Scientist: The target is the phage head-tail adaptor from Peptoniphilus: MQKTTVVEAYRKAIESLYTGKCSVTVRETAKDQVTKVSGLKEVTKFEDIPCRLSFSSGKNTDEEFTTSSESTFTLFVAPEIDIPLNSKIKVTQNNYEFNIQNTKLKSYASHNEYLCVEFTRWA

The starting minibinder is: MDFLKALRKASEKEMIPVMISFLEDLYRKGYIDEDDYNLLAKHVRQMAESGRYDILREMFLRFIKVFQ

Computed backbone of the complex, before any changes:
Amino acid sequence: MQKTTVVEAYRKAIESLYTGKCSVTVRETAKDQVTKVSGLKEVTKFEDIPCRLSFSSGKNTDEEFTTSSESTFTLFVAPEIDIPLNSKIKVTQNNYEFNIQNTKLKSYASHNEYLCVEFTRWA
Amino acid sequence: MDFLKALRKASEKEMIPVMISFLEDLYRKGYIDEDDYNLLAKHVRQMAESGRYDILREMFLRFIKVFQ
Repeated sequence: MQKTTVVEAYRKAIESLYTGKCSVTVRETAKDQVTKVSGLKEVTKFEDIPCRLSFSSGKNTDEEFTTSSESTFTLFVAPEIDIPLNSKIKVTQNNYEFNIQNTKLKSYASHNEYLCVEFTRWA
Repeated sequence: MDFLKALRKASEKEMIPVMISFLEDLYRKGYIDEDDYNLLAKHVRQMAESGRYDILREMFLRFIKVFQ
């Protein structure tokens, strides 16, 4: 019996859903090279990451912990992709572009799920 | 049982039992052992906890098609 073959088929089925691409930006302290003054700037952590963006126009299990009532998103990525919380994420999927921010992680052996909301501004 | 047809028309409350039944069928037929059954069943239930039943259905339909 080839038990790894069935589990591998399951993982490939999950991966076949990754029709989108995302890039991840964080805000970090950086020193301005000219003025020598430290400030916050955007730094890209990941680019061209295969992903699946799923849309929810409603509630999820943790809805009562947020002040937002806007649409929520679930971002699926490979399990080795560790996105810092509150990152700015640009997703391109089916020729549409979305700007979102991850607020919560659920980690599984086969993938990571990030609960996201629309990105409007840095906190 | 025709698992593809059953899963395509399953409601959210019906999806998990159908998926578990498919995994039980794989176990009964010797394609997976008890450890792999438990691993896959756990993953199915964890995905259901996320509330993303549309994604879970699409993924599992692709998985079943491997064994059609």

All structures and outcomes here are computed predictions, not measurements.

The first round is L40F/E58R. Binder Leu40 rests against target Tyr10, while binder Glu58 touches target Leu17 and forms a salt bridge with target Arg52. How would the pair change engagement?

Colleague: It weakens predicted engagement, so the starting design remains the parent. No reliable bound arrangement emerges. Phenylalanine may crowd target Tyr10, or arginine may repel target Arg52, but the effects cannot be separated.

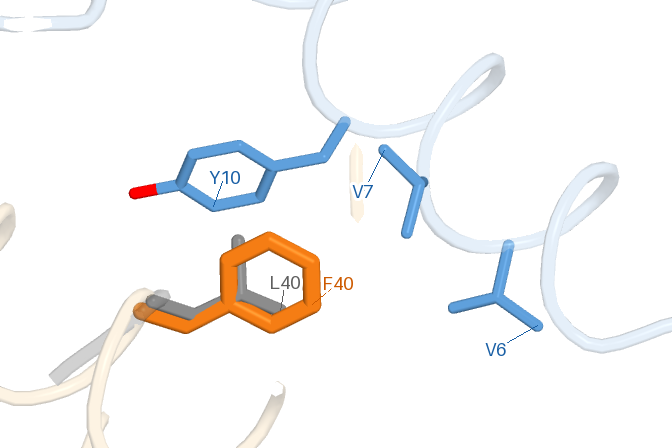
L40F near target Val6, Val7 and Tyr10, with the old side chain gray, the new one orange and target residues blue. These views use one predicted model apiece and draw its polar contacts as dashes; the text goes by what most predictions agree on, which may be fewer bonds.

Scientist: Ile55, in the binder's fourth helix, lies against target Arg52 and Phe76. Would I55S bind any differently from the parent?

Colleague: Yes, more weakly in the prediction, and it is dropped. The binder's placement becomes uncertain. Small, polar serine probably cannot replace isoleucine's hydrophobic packing.

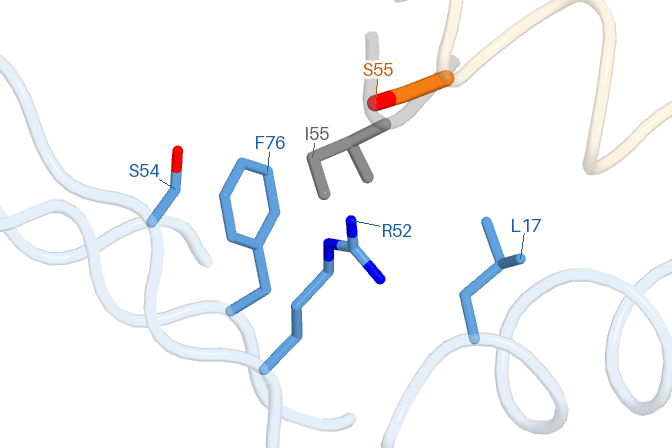
I55S beside target Leu17, Arg52 and Phe76.

Scientist: Phe60, on the same helix, contacts target Tyr10. Does F60L strengthen or weaken the complex?

Colleague: It is predicted to do neither, so the parent stays. Leucine only grazes target Tyr10, suggesting that the ring's fuller contact is dispensable.

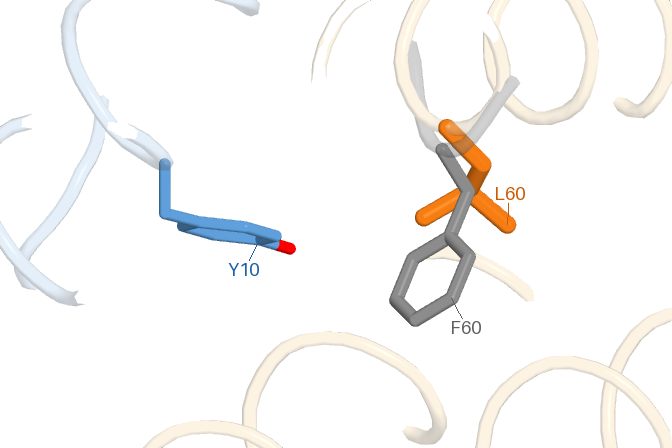
F60L beside target Tyr10.

Scientist: How would E58L change engagement, given binder Glu58's contacts with target Leu17 and Arg52?

Colleague: Modelled engagement is about the same, and we keep the parent. Leucine still touches target Leu17 but gives up the salt bridge, which therefore seems nonessential.

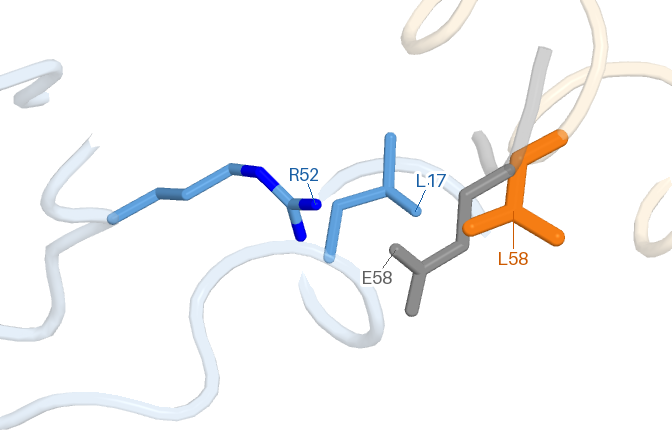
E58L beside target Leu17 and Arg52.

Scientist: His43, in the binder's third helix, sits against target Tyr10 and Ser110. Would H43D bind any differently?

Colleague: Yes, far more strongly by prediction, and it becomes the parent. Aspartate hydrogen-bonds to target Tyr10, Ser110 and the Ala109 backbone, and touches Tyr108. A short, charged acceptor probably suits this cluster of donors better than histidine's ring. Binder Leu39 and Met47 also gain packing, although some contacts elsewhere disappear.

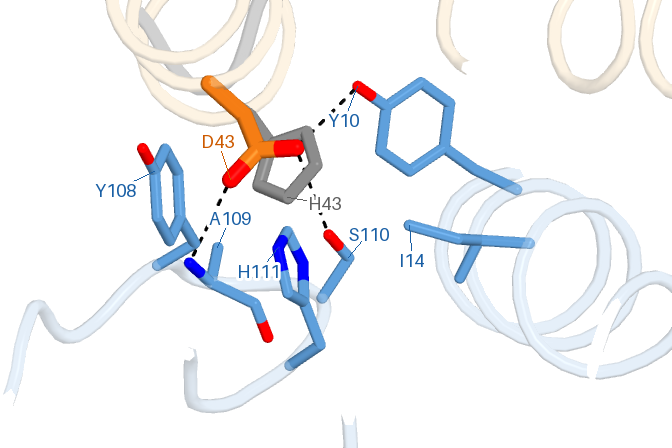
H43D among target Tyr10, Tyr108, Ala109 and Ser110.

Scientist: The binder's own Arg52, in a loop, now hydrogen-bonds to target Thr74 and forms a salt bridge with target Glu113. Does R52E strengthen or weaken the complex?

Colleague: Neither, as modelled, so arginine stays. Glutamate hydrogen-bonds to target Ser54 and Thr74 and touches Phe76, which may offset the lost salt bridge.

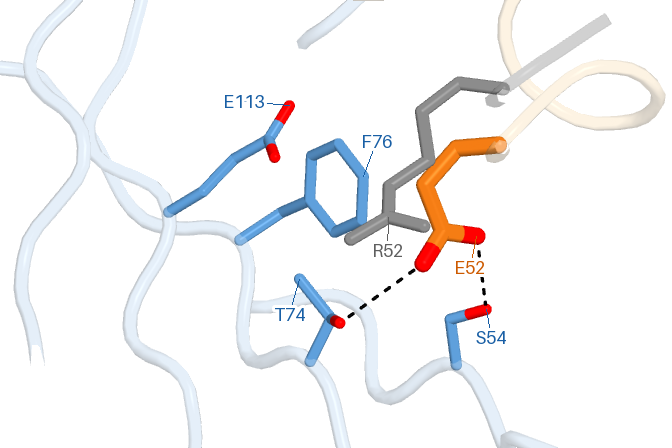
R52E near target Ser54, Thr74, Phe76 and Glu113.

Scientist: Binder Ile32, in a loop, and Phe67, in the fourth helix, both contact target Val6. How would I32M/F67Y change engagement?

Colleague: It strengthens predicted engagement, and both mutations carry forward. Each new residue still meets target Val6, and the tyrosine also reaches target Ala9. Binder Leu26 joins in against Val6. Fuller coverage of this hydrophobic patch may explain the gain, though neither mutation can be credited alone.

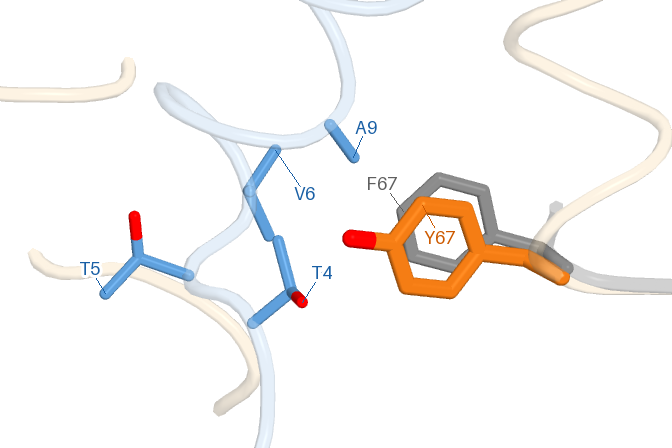
F67Y near target Val6 and Ala9.

Scientist: Binder loop residue Tyr31 skims target Val6, while binder Arg52 touches target Phe76 and pairs with Glu113. Would Y31W/R52Y bind any differently?

Colleague: Yes, computed binding is weaker, so both are discarded. Tryptophan still hardly reaches target Val6, and tyrosine lies against target Thr74 and Phe76, hydrogen-bonding to the threonine. The salt bridge goes, as does binder Gln46's bond to the target Ser107 backbone. Since R52E tolerates losing that bridge, the cause is unclear.

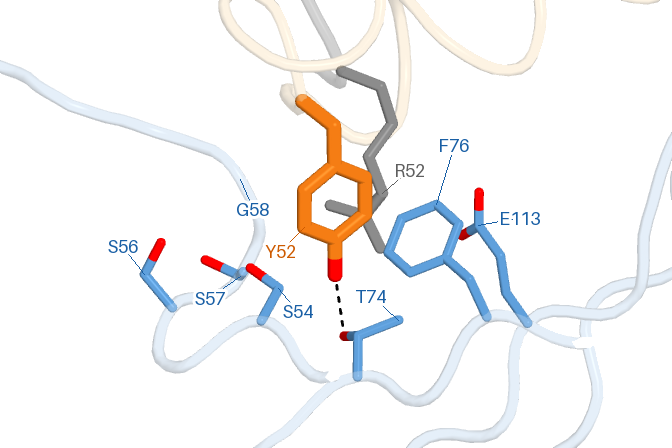
R52Y near target Thr74, Phe76 and Glu113.

Scientist: Val66, in the binder's fourth helix, now only brushes target Ala9. Does V66Y strengthen or weaken the complex?

Colleague: Neither is predicted, and valine stays. Tyrosine contacts target Thr4 and Ala9 and hydrogen-bonds to Thr4. That bond may merely replace one to water.

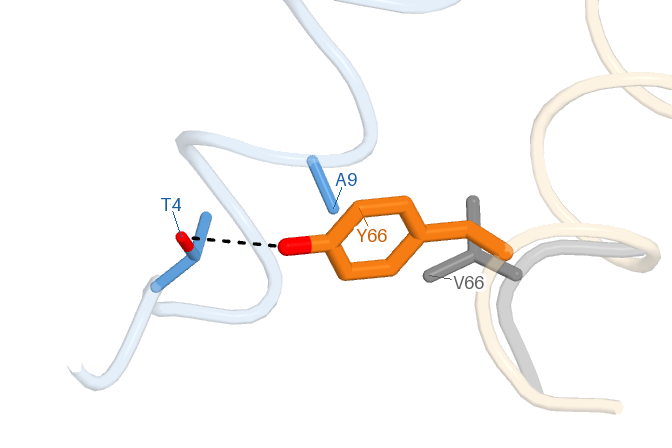
V66Y beside target Thr4 and Ala9.

Scientist: How would Y31F change engagement, given binder Tyr31's glancing contact with target Val6?

Colleague: It leaves predicted engagement essentially unchanged and is not adopted. Phenylalanine is just as peripheral, so the hydroxyl appears to matter little.

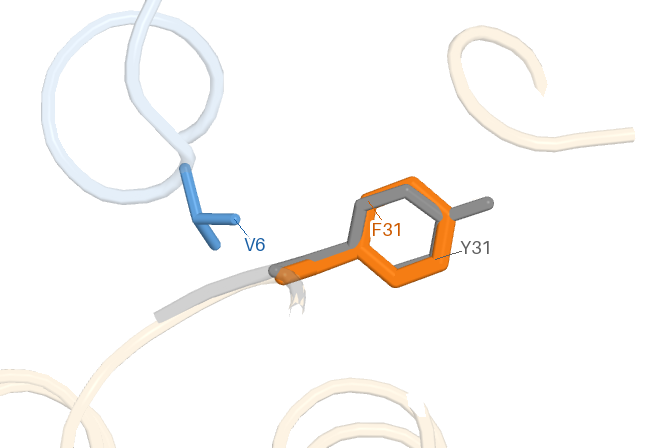
Y31F near target Val6.

Scientist: Leu26, in the binder's second helix, touches target Val6, and binder Arg52 still meets target Phe76 and Glu113. Would L26M/R52N bind any differently?

Colleague: Yes, more weakly as modelled, so the parent stands. Methionine keeps the Val6 contact, while asparagine touches target Phe76 and exchanges the Glu113 salt bridge for a hydrogen bond. Binder Asp43 loses its bond to the target Ser110 backbone. That might contribute, but neither mutation is tested alone.

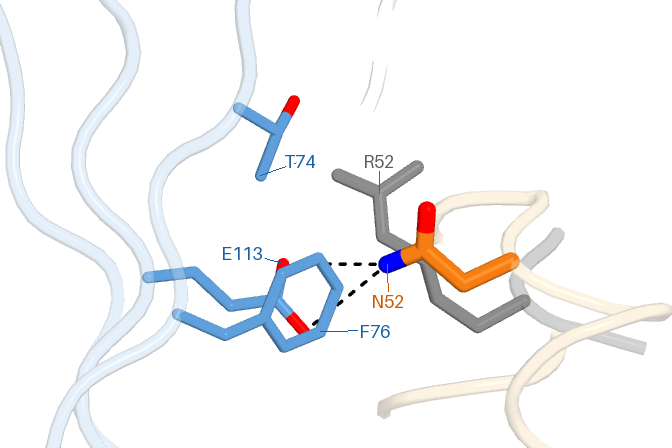
R52N near target Thr74, Phe76 and Glu113.

Scientist: Leu4, in the binder's first helix, has no lasting contact with the target. Does L4E strengthen or weaken the complex?

Colleague: It does neither in the prediction, and leucine stays. Glutamate also makes no persistent contact, presumably because the position lies outside the interface.

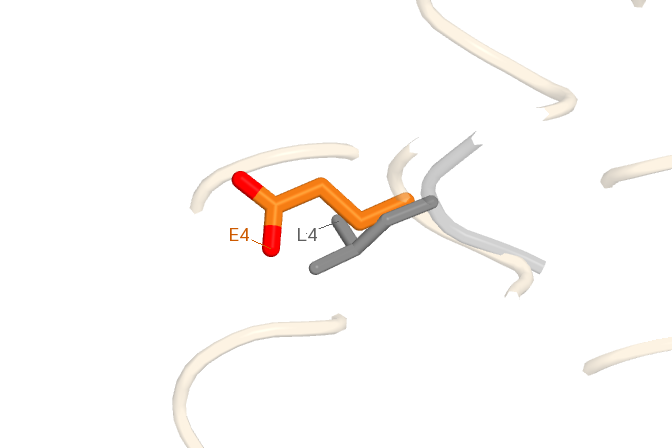
L4E, with no target residue close enough to draw.

Scientist: Ser50, in the binder's third helix, hydrogen-bonds to target Lys106 and Tyr108. How would S50A change engagement?

Colleague: It strengthens computed engagement and joins the parent. Alanine loses those bonds and scarcely touches either residue. Binder Ile55 gains contact with target Ile14, while binder Leu39, Gln46 and Met47 shed contacts. These changes do not clearly explain the gain, though alanine's preference for helices may help.

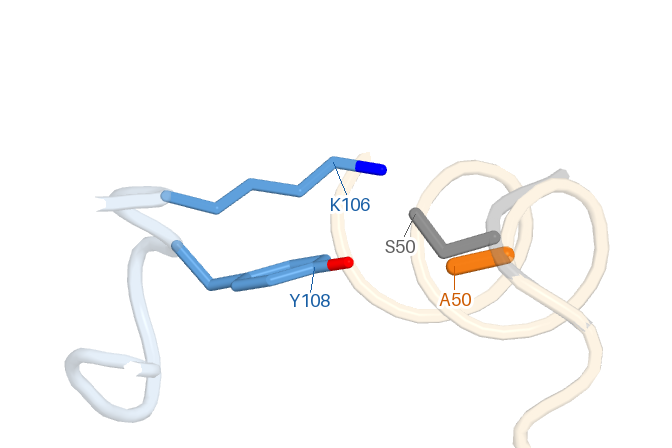
S50A beside target Lys106 and Tyr108.

Scientist: Binder Leu40 lies against target Val7 and Tyr10, and binder Asp43 hydrogen-bonds to target Tyr10, Ala109 and Ser110. Would L40Y/D43Y bind any differently?

Colleague: Yes, predicted binding is far weaker, and the pair is rejected. The binder can no longer be placed with confidence. The bulky rings probably crowd the site and dismantle aspartate's hydrogen bonds, though each mutation's share is unknown.

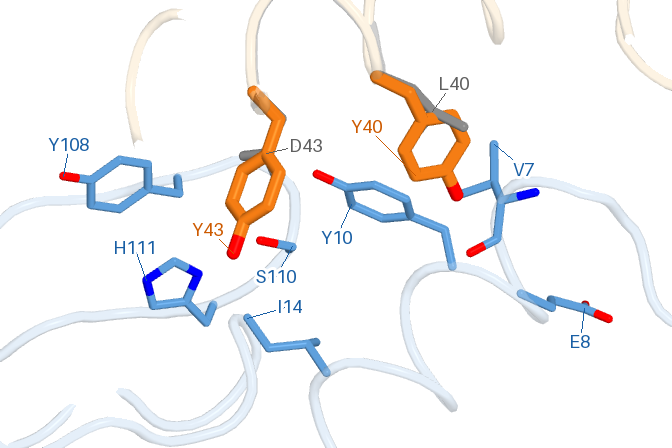
L40Y/D43Y laid onto the parent's pose, near target Val7, Tyr10, Tyr108 and Ser110.

Scientist: Back at binder Val66, with its faint contact to target Ala9, does V66N strengthen or weaken the complex?

Colleague: Neither, by prediction, so we keep valine. Asparagine also just grazes target Ala9. Together with V66Y, this suggests a tolerant position.

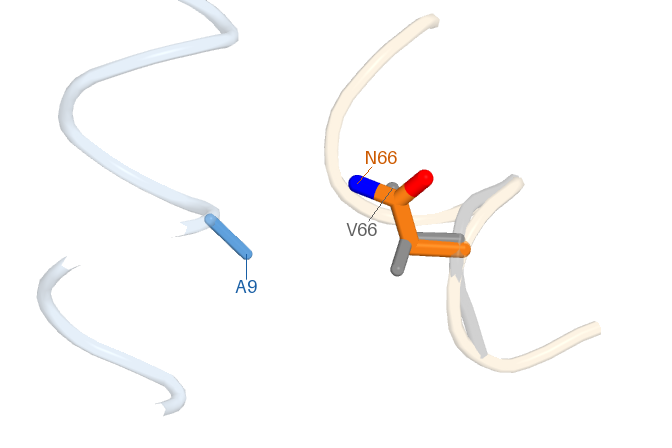
V66N near target Ala9.

Scientist: Met47, in the binder's third helix, rests against target Tyr108 and His111. How would M47Q change engagement?

Colleague: It weakens modelled engagement, so methionine stays. Glutamine keeps those contacts and adds a hydrogen bond to target Tyr10, but binder Ile55 loses touch with target Ile14. Burying a polar amide may cost more than the new bond repays.

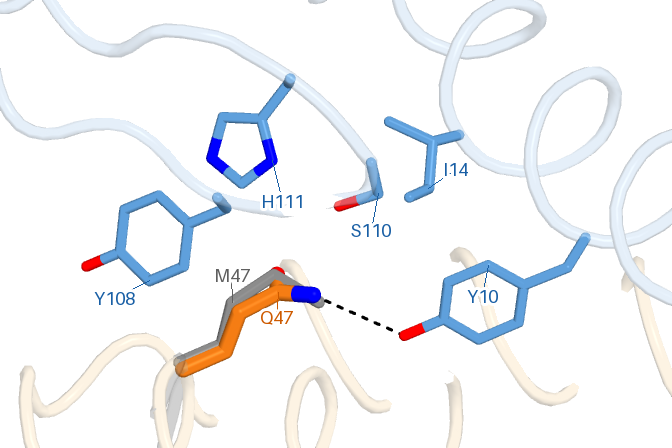
M47Q among target Tyr10, Ile14, Tyr108 and His111.

Scientist: Which design is best overall?

Colleague: The one carrying I32M/H43D/S50A/F67Y, which has a confidently modelled interface and is predicted to bind far more strongly than the start: MDFLKALRKASEKEMIPVMISFLEDLYRKGYMDEDDYNLLAKDVRQMAEAGRYDILREMFLRFIKVYQ

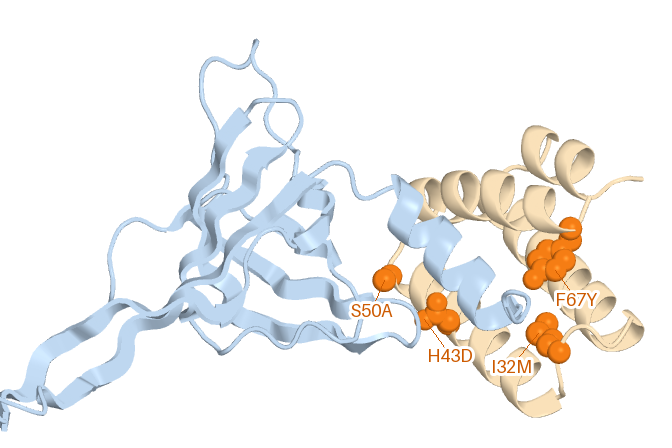
The final complex, with the target pale blue, the binder pale orange and the I32M/H43D/S50A/F67Y side chains as orange spheres.

Scientist: What does this target want from a binder?

Colleague: Above all, the predictions favor a short hydrogen-bond acceptor at binder position 43, where aspartate links target Tyr10 to the loop holding Ala109 and Ser110. Around it they favor hydrophobic side chains, with binder Met47 against target Tyr108 and His111, and binder Ile55 against target Ile14, Arg52 and Phe76. Binder Leu40, Met59 and Phe63 surround target Tyr10, although the latter two are never varied. Binder Met32 and Tyr67 are favored as a pair over target Val6, and alanine is preferred to serine at binder position 50.

The predictions argue against polar replacements at binder positions 47 and 55, and against combinations that put aromatic rings at 40 and 43, or a ring at 40 with arginine at 58. Position 52 is unresolved, since glutamate is tolerated while tyrosine and asparagine lose ground alongside other mutations. The single mutations at 4, 31, 58, 60 and 66 change little, and an added hydrogen bond does not by itself promise stronger predicted binding.